# Around an exposed tryptophan: a minibinder for a DUF1877 protein

A tryptophan on a surface loop is the landmark of this site on a DUF1877 domain-containing protein from Thermomonosporaceae. Here a 78-residue minibinder faces it in a ranked series of variants, each made from the best design so far. Every structure is predicted, and every binding outcome is computed from those models rather than measured.

Target: MGLAMSYLRLPPSLEGRRDPDGIAQLVFGRPDWRRRHPADRIADVGGAWQALHYLITGDPWDGRPPEGDVVCGGRLLTEDGTGELGMDVIYLPPERVRPVAELLAEVPFGMLAERFDAAAMAAAGVQDADRMDADACERVLRPAYERLTRLFGAAAADGQAVYKTMAPRAR

Starting binder: SSYDAAGGSLLSLYYVLQQVPLDEPEEAVEKVSARGYTVESLRRNRELLDRADVPPEIRRKADELLELYVRYKAARGE

Folding the sequences together gives this model.
Amino acid sequence: MGLAMSYLRLPPSLEGRRDPDGIAQLVFGRPDWRRRHPADRIADVGGAWQALHYLITGDPWDGRPPEGDVVCGGRLLTEDGTGELGMDVIYLPPERVRPVAELLAEVPFGMLAERFDAAAMAAAGVQDADRMDADACERVLRPAYERLTRLFGAAAADGQAVYKTMAPRAR
Amino acid sequence: SSYDAAGGSLLSLYYVLQQVPLDEPEEAVEKVSARGYTVESLRRNRELLDRADVPPEIRRKADELLELYVRYKAARGE
Repeated sequence: MGLAMSYLRLPPSLEGRRDPDGIAQLVFGRPDWRRRHPADRIADVGGAWQALHYLITGDPWDGRPPEGDVVCGGRLLTEDGTGELGMDVIYLPPERVRPVAELLAEVPFGMLAERFDAAAMAAAGVQDADRMDADACERVLRPAYERLTRLFGAAAADGQAVYKTMAPRAR
Repeated sequence: SSYDAAGGSLLSLYYVLQQVPLDEPEEAVEKVSARGYTVESLRRNRELLDRADVPPEIRRKADELLELYVRYKAARGE
């Protein structure tokens, strides 16, 4: 139920060469785009995106940079409302990637897990929180956070941007 | 804010549907307008939510929001 997020790290060399929708189509327009990149350049967090955002920022939607930039922050490239792609594409440039990578390197999941409260998160409207427990926190949220930490760390080390996709959750 | 995307996004629509009560219709419509939706882009994103398996109450809320937005834009000469 709900929406799912995936992340792709790439060089910023496409920035400025095409209009925003043109960049989104170039990178994600093919059905096999995932297979065109090494696995370590992609991080999937699926439906866990809002729970991770809540743990990182303390809020279901708001958050100051760099905390707010981890999950959803950046510029929307799909300016006509996800038209032909059927998904949002959000671009986080290298200068915003670096502070996120530094944050994630300094904050182990165990510190964020202290904020986990399934009832409070469900009351706040966090996606899937009514179906989460401590086991889901360790089995789903921790590995997703660690995938993001590795993705952002590698992106920062290589001077890369991070592309974020938001789409209806696949079955 | 944590997402500073401009324009009509699926994420922004999901935000409004989760967080903004429709018994405050001016606030809901103003948030949709501030995000840069056209009626067409709002309708497209509403249709994408059918693929997301959202709860029936969220679906009803989405239909109501679209109707409100159509009237809002018509009143402004769109």

The landmark is the target's Trp61. The binder's first helix lies against it and reaches the target's Leu3, Trp49 and Asp88. The binder's opening loop passes the target's Leu76, while its third helix and the following loop approach the target's Thr82 and Pro168. All swaps are in the binder.

## The first helix and its flanks

The first trial puts leucine in place of Gln18, which is expected to weaken the complex. This first-helix glutamine hydrogen-bonds to the backbone of the target's Gly125. Leucine's side chain cannot, a plausible cause, though the variant has no reliable pose to inspect.

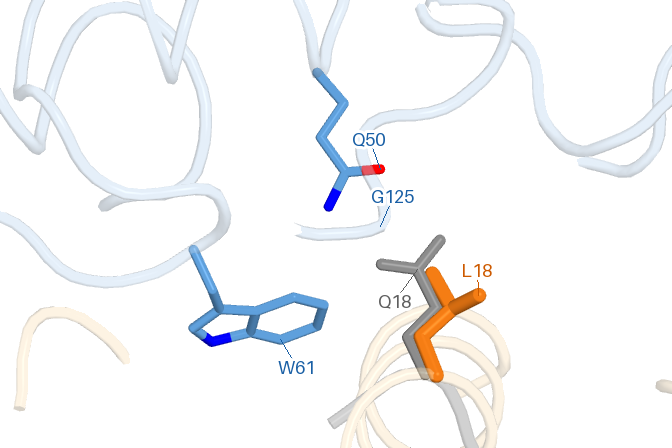
Leucine in place of Gln18 near the target's Gln50, Trp61 and Gly125, with the old side chain gray, the new one orange and target residues blue. In every panel, a dashed line is a polar contact in that particular model; the text follows the consensus of the predictions, so the two can differ.

Next come tyrosine in place of Asp4, isoleucine in place of Ala5 and glutamine in place of Ala52. Predicted binding is severely impaired. The binder's Ala5 rests on the target's Leu76, and its Ala52 on the target's Gly2 and Pro168. Larger side chains may crowd these loops, but the new pose is uncertain and no swap can be singled out.

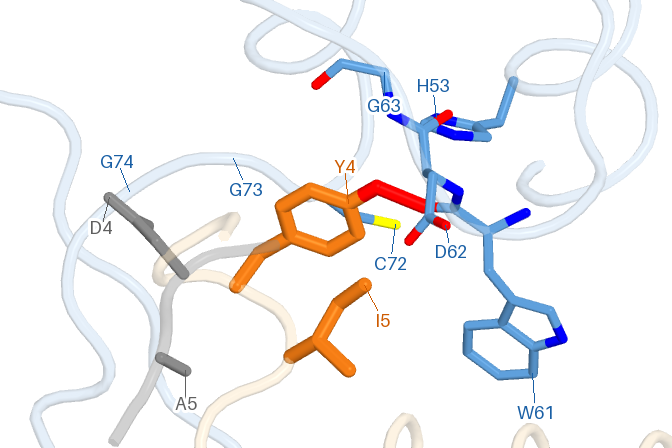
Tyrosine in place of Asp4 and isoleucine in place of Ala5, near the target's Trp61, Cys72 and Gly74.

With tryptophan in place of Leu10, the computed consequence is much weaker binding. This first-helix leucine nestles against the target's Leu3, Ala167 and Pro168, and its backbone hydrogen-bonds to the target's Asp88. The variant finds no convincing placement, perhaps because the double ring is too large.

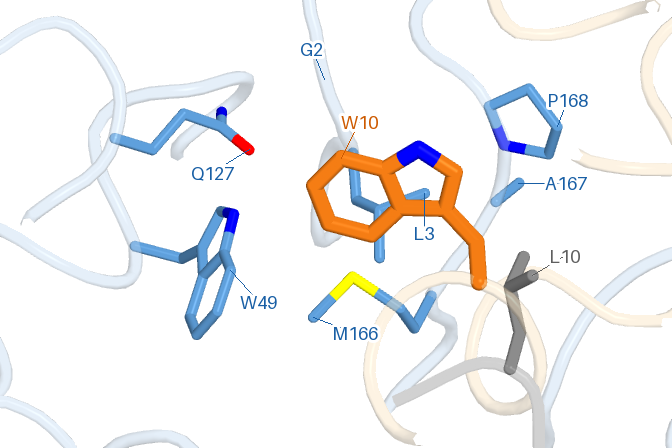
Tryptophan in place of Leu10, laid onto the earlier pose beside the target's Leu3, Ala167 and Pro168.

Relative to the best design so far, tryptophan in place of Arg44 seems to disfavor the modelled complex. The third helix trades a hydrogen bond to the backbone of the target's Asp80 for packing against its Thr82 and Gly83. Apparently that is a poor exchange, even with a new salt bridge from the binder's Asp53 to the target's Arg171.

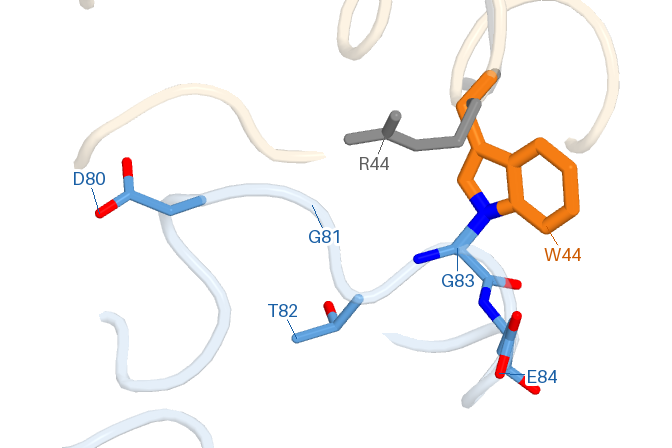
Tryptophan in place of Arg44, beside the target's Asp80, Thr82 and Gly83.

Lysine in place of Tyr15 is expected to strengthen the complex greatly. Both side chains lie against the target's Trp61, and the binder's Leu48 now reaches the target's Pro168. Lysine can lay its carbon chain along a ring, and its charge may suit the target's nearby Asp62, though no salt bridge appears. The swap is carried forward.

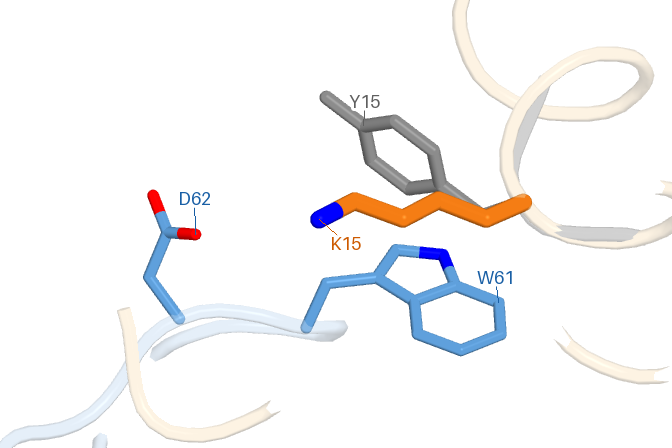
Lysine in place of Tyr15, beside the target's Trp61 and Asp62.

## The loops and the hydrophobic patch

The next trial combines asparagine in place of Ser1, arginine in place of Gly8 and phenylalanine in place of Tyr14. Binding-wise, the variant is predicted to be impaired. Arginine gains a salt bridge with the target's Asp80. Phenylalanine still meets the target's Leu3, Trp49 and Trp61 but loses the hydrogen bond to its Gln127, and the binder's Leu48 leaves the target's Pro168. These effects cannot be separated here.

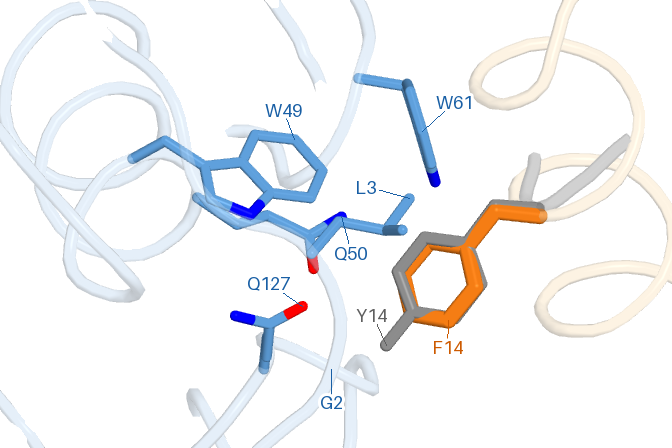
Phenylalanine in place of Tyr14, among the target's Leu3, Trp49, Trp61 and Gln127.

For asparagine in place of Ser1 alone, the predicted consequence is preserved binding. The binder's tip lets go of the target's Asp62, and its Ala5 leaves the target's Leu76, at no evident cost. That points to the other two swaps in the previous trial. The best design so far keeps serine.

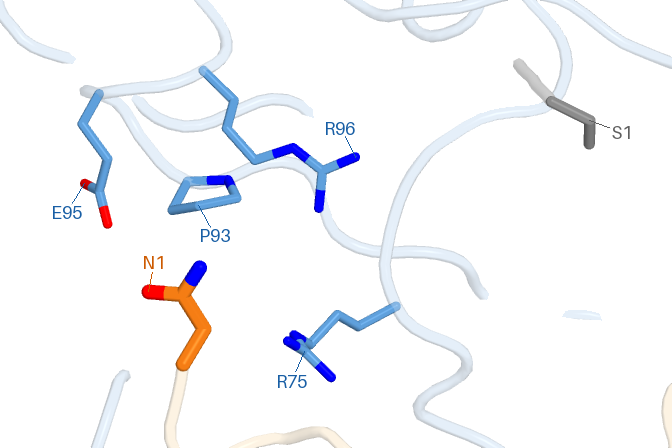
Asparagine in place of Ser1, with the old binder laid onto the new pose near the target's Arg75, Glu95 and Arg96.

Against the best design so far, isoleucine in place of Ala52 seems to strongly disfavor the modelled complex. Isoleucine still touches the target's Gly2 and Pro168 and adds its Leu3, but the backbone hydrogen bond with Gly2 goes, and the binder's Leu48 slips off Pro168. A branched side chain may prop this loop out of position.

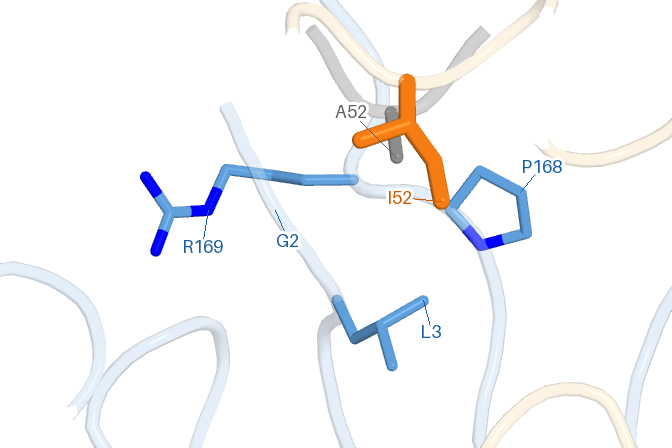
Isoleucine in place of Ala52, beside the target's Gly2, Leu3 and Pro168.

Together, leucine in place of Tyr3, proline in place of Leu10 and aspartate in place of Ser41 are expected to weaken the complex greatly. The binder's Tyr3 leans on the target's Cys72, its Leu10 sits in the hydrophobic patch, and its Ser41 has no lasting partner. Proline is the natural suspect, but with three swaps and no dependable pose, this trial cannot settle it.

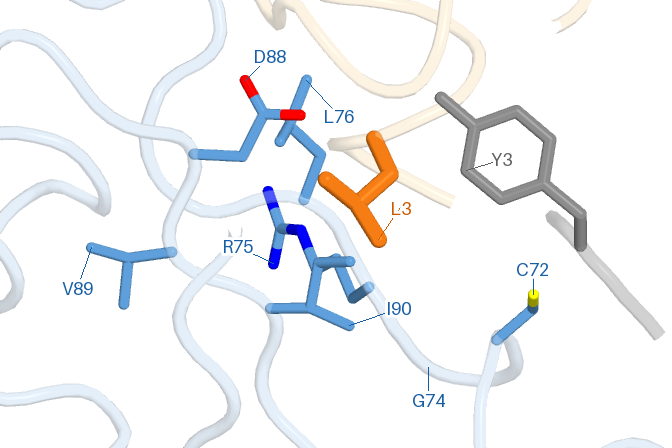
Leucine in place of Tyr3, laid onto the earlier pose near the target's Cys72, Leu76 and Ile90.

With threonine in place of Val54, predicted binding is impaired. This loop valine only grazes the target's Met1 and Gly2. Threonine settles against Met1, while the binder's Leu48 loses the target's Pro168. These small changes offer no clear explanation.

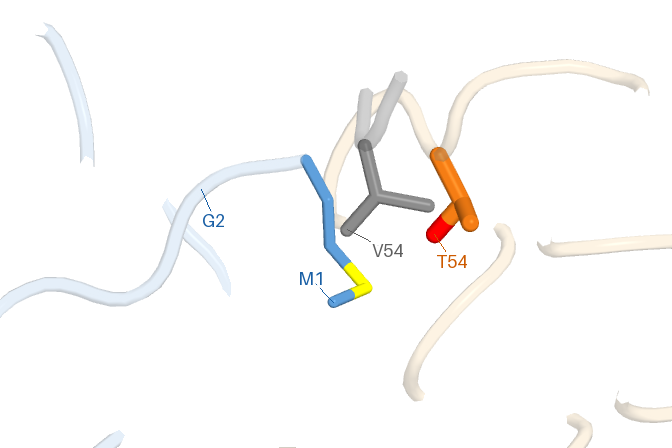
Threonine in place of Val54, beside the target's Met1 and Gly2.

Another trial brings glutamine in place of Ala6, valine in place of Leu11 and glutamate in place of Tyr14. The computed consequence is much weaker binding. The binder's Ala6 merely brushes the target, but its Leu11 and Tyr14 both cover the target's Trp49 and Trp61. Shortening one and charging the other probably spoils that cover, though no trustworthy pose emerges.

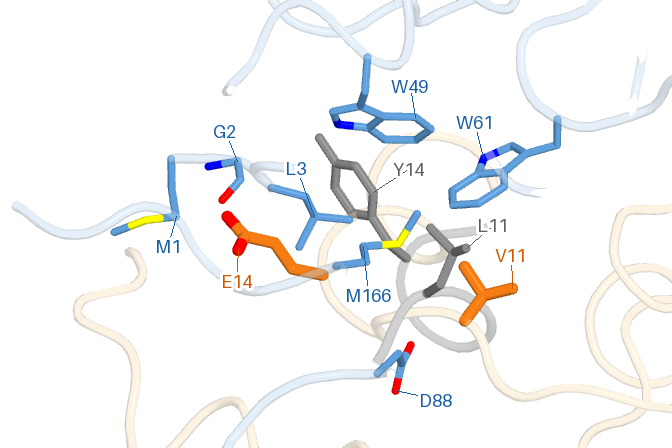
Valine in place of Leu11 and glutamate in place of Tyr14, near the target's Trp49, Trp61 and Met166.

## Along the third helix

Compared with the best design so far, proline in place of Leu48 seems to leave predicted complex formation unaffected. Proline often disrupts helices, yet here it meets the target's Thr82, Gly86 and Pro168 as leucine does. New hydrogen bonds from the binder's Ser2 to the target's Asp69 and Arg96 may offset losses elsewhere, including the backbone bond at the binder's Ala52. Leucine stays.

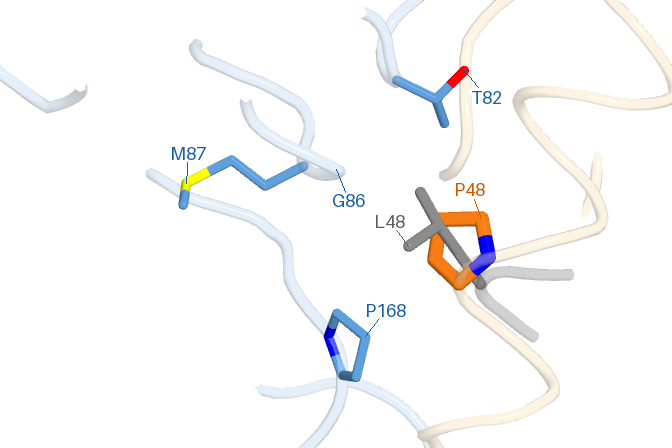
Proline in place of Leu48, beside the target's Thr82, Gly86 and Pro168.

Serine in place of Asn45 is expected to weaken the complex. Asparagine just skims the target's Thr82, and the shorter serine holds nothing consistently. The binder's Ala5 and Leu48 also lose the target's Leu76 and Pro168, respectively, so the effect may be indirect.

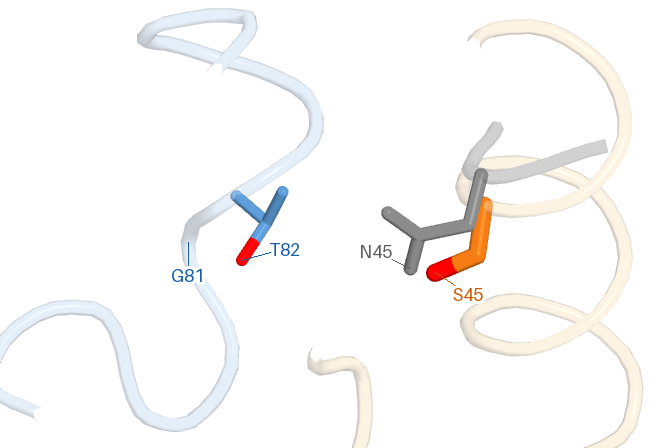
Serine in place of Asn45, near the target's Gly81 and Thr82.

## Where the opening loop meets the first helix

With proline in place of Leu10 alone, predicted binding is severely impaired. Leucine touches the target's Leu3 and Ala167, and proline lacks the backbone NH needed for the bond to the target's Asp88. That is a likely cause, although the pose is unresolved. This swap could by itself account for the earlier triple containing it.

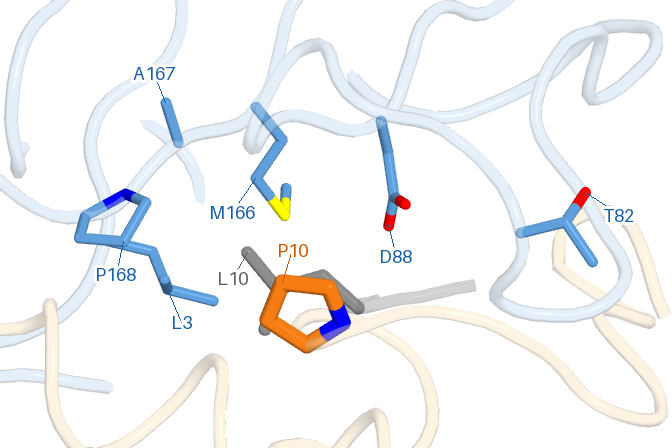
Proline in place of Leu10, near the target's Leu3, Asp88 and Ala167.

Next come serine in place of Tyr3, glycine in place of Ser9 and methionine in place of Pro25. The predicted consequence is stronger binding. The opening loop eases off the target's Cys72 and Leu76, while the binder's Leu10, Leu11 and Leu49 gain the target's Met166, Cys72 and Leu3, respectively. Smaller loop residues may let the helices seat better, but the second-helix methionine could contribute without touching the target. All three are carried forward.

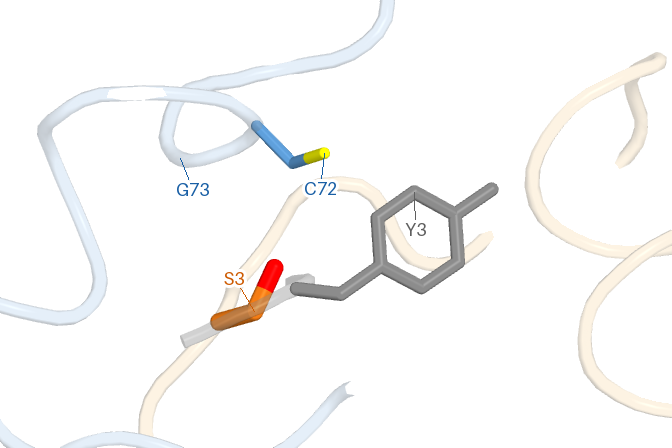
Serine in place of Tyr3, beside the target's Cys72 and Gly73.

Relative to that design, threonine in place of Ser2, glutamate in place of Leu10 and aspartate in place of Leu11 seem to strongly disfavor the modelled complex. The binder adopts a different pose, without either leucine's packing or backbone bond. Two carboxylates probably suit neither the greasy patch nor the target's acidic Asp88.

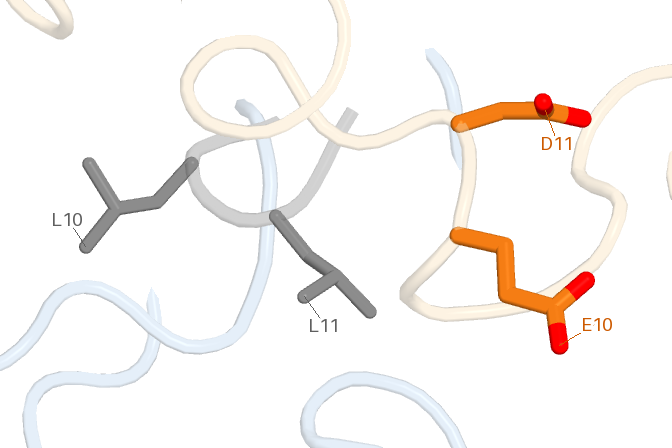
Glutamate in place of Leu10 and aspartate in place of Leu11, with the old binder laid onto the new pose.

Valine in place of Gly9, tryptophan in place of Leu10 and methionine in place of Tyr14 are expected to weaken the complex greatly. Tryptophan makes broad contact, but the pose shifts. Methionine keeps the target's Trp61 while losing its Leu3 and Trp49, and the binder's Arg44 loses its hydrogen bond. Excess bulk at binder position 10 would fit the earlier single swap.

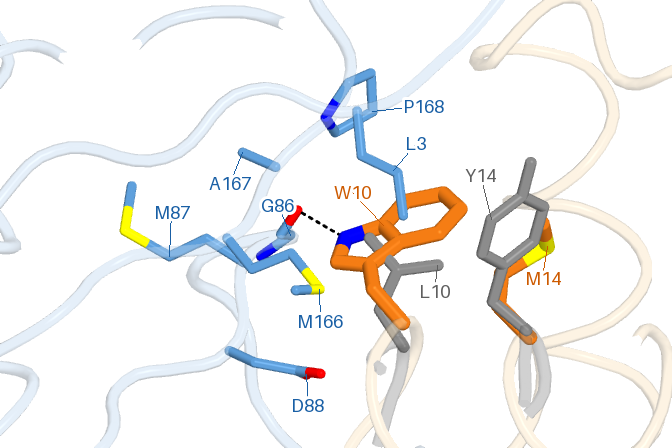
Tryptophan in place of Leu10 and methionine in place of Tyr14, near the target's Leu3, Asp88 and Met166.

With methionine in place of Leu10, tyrosine in place of Leu11 and valine in place of Leu49, predicted binding is severely impaired. The backbone bonds to the target's Asp88 survive, but tyrosine misses the target's Trp49, valine falls short of its Leu3, and the binder's Leu48 leaves the target's Pro168. Shape seems to matter as well as hydrophobicity.

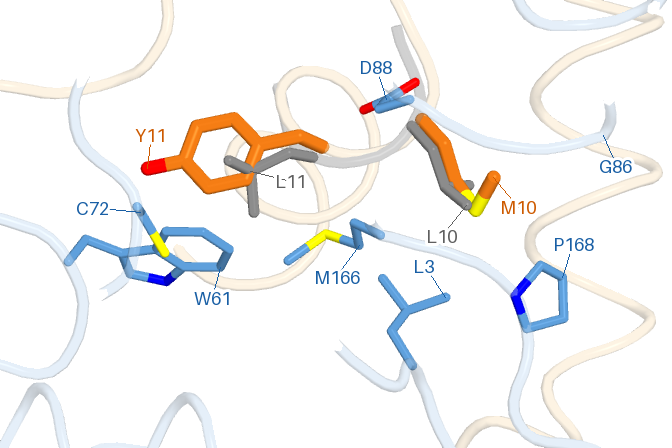
Methionine in place of Leu10 and tyrosine in place of Leu11, near the target's Trp61, Cys72 and Asp88.

## The interface as a whole

The best design overall carries Ser3, Gly9, Lys15 and Met25. It has a confidently modelled interface and is predicted to bind far better than the start.

Final binder: SSSDAAGGGLLSLYKVLQQVPLDEMEEAVEKVSARGYTVESLRRNRELLDRADVPPEIRRKADELLELYVRYKAARGE

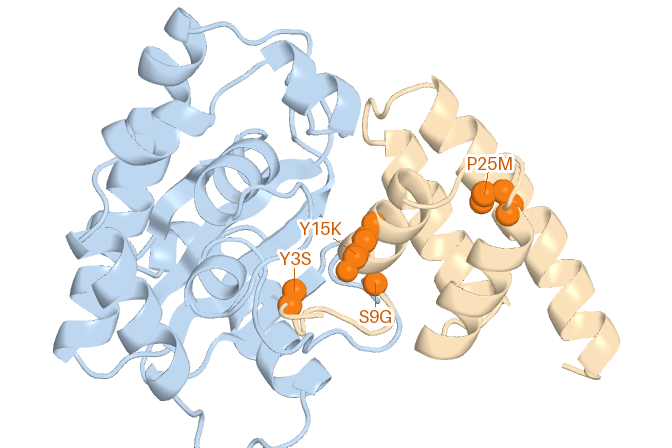
The whole final complex, with the target pale blue, the binder pale orange and side chains that differ from the start as orange spheres.

The predictions favor a binder built around Leu10 and Leu11, whose side chains fill the hydrophobic patch while their backbones bond to the target's Asp88. They favor the binder's aromatic Tyr14 across the target's Leu3, Trp49 and Trp61, and lysine over tyrosine at binder position 15. Around the rim, they prefer the binder's polar Gln18, Arg44 and Asn45, its small Ala52 and its Val54, and possibly small residues at positions 3 and 9.

The models argue against proline or tryptophan at binder position 10 and bulk at position 52. From combined swaps only, they also warn against acidic residues at positions 10, 11 and 14. Above all, they favor side chains that fit the patch beside the target's Trp61 without displacing the rest of the binder.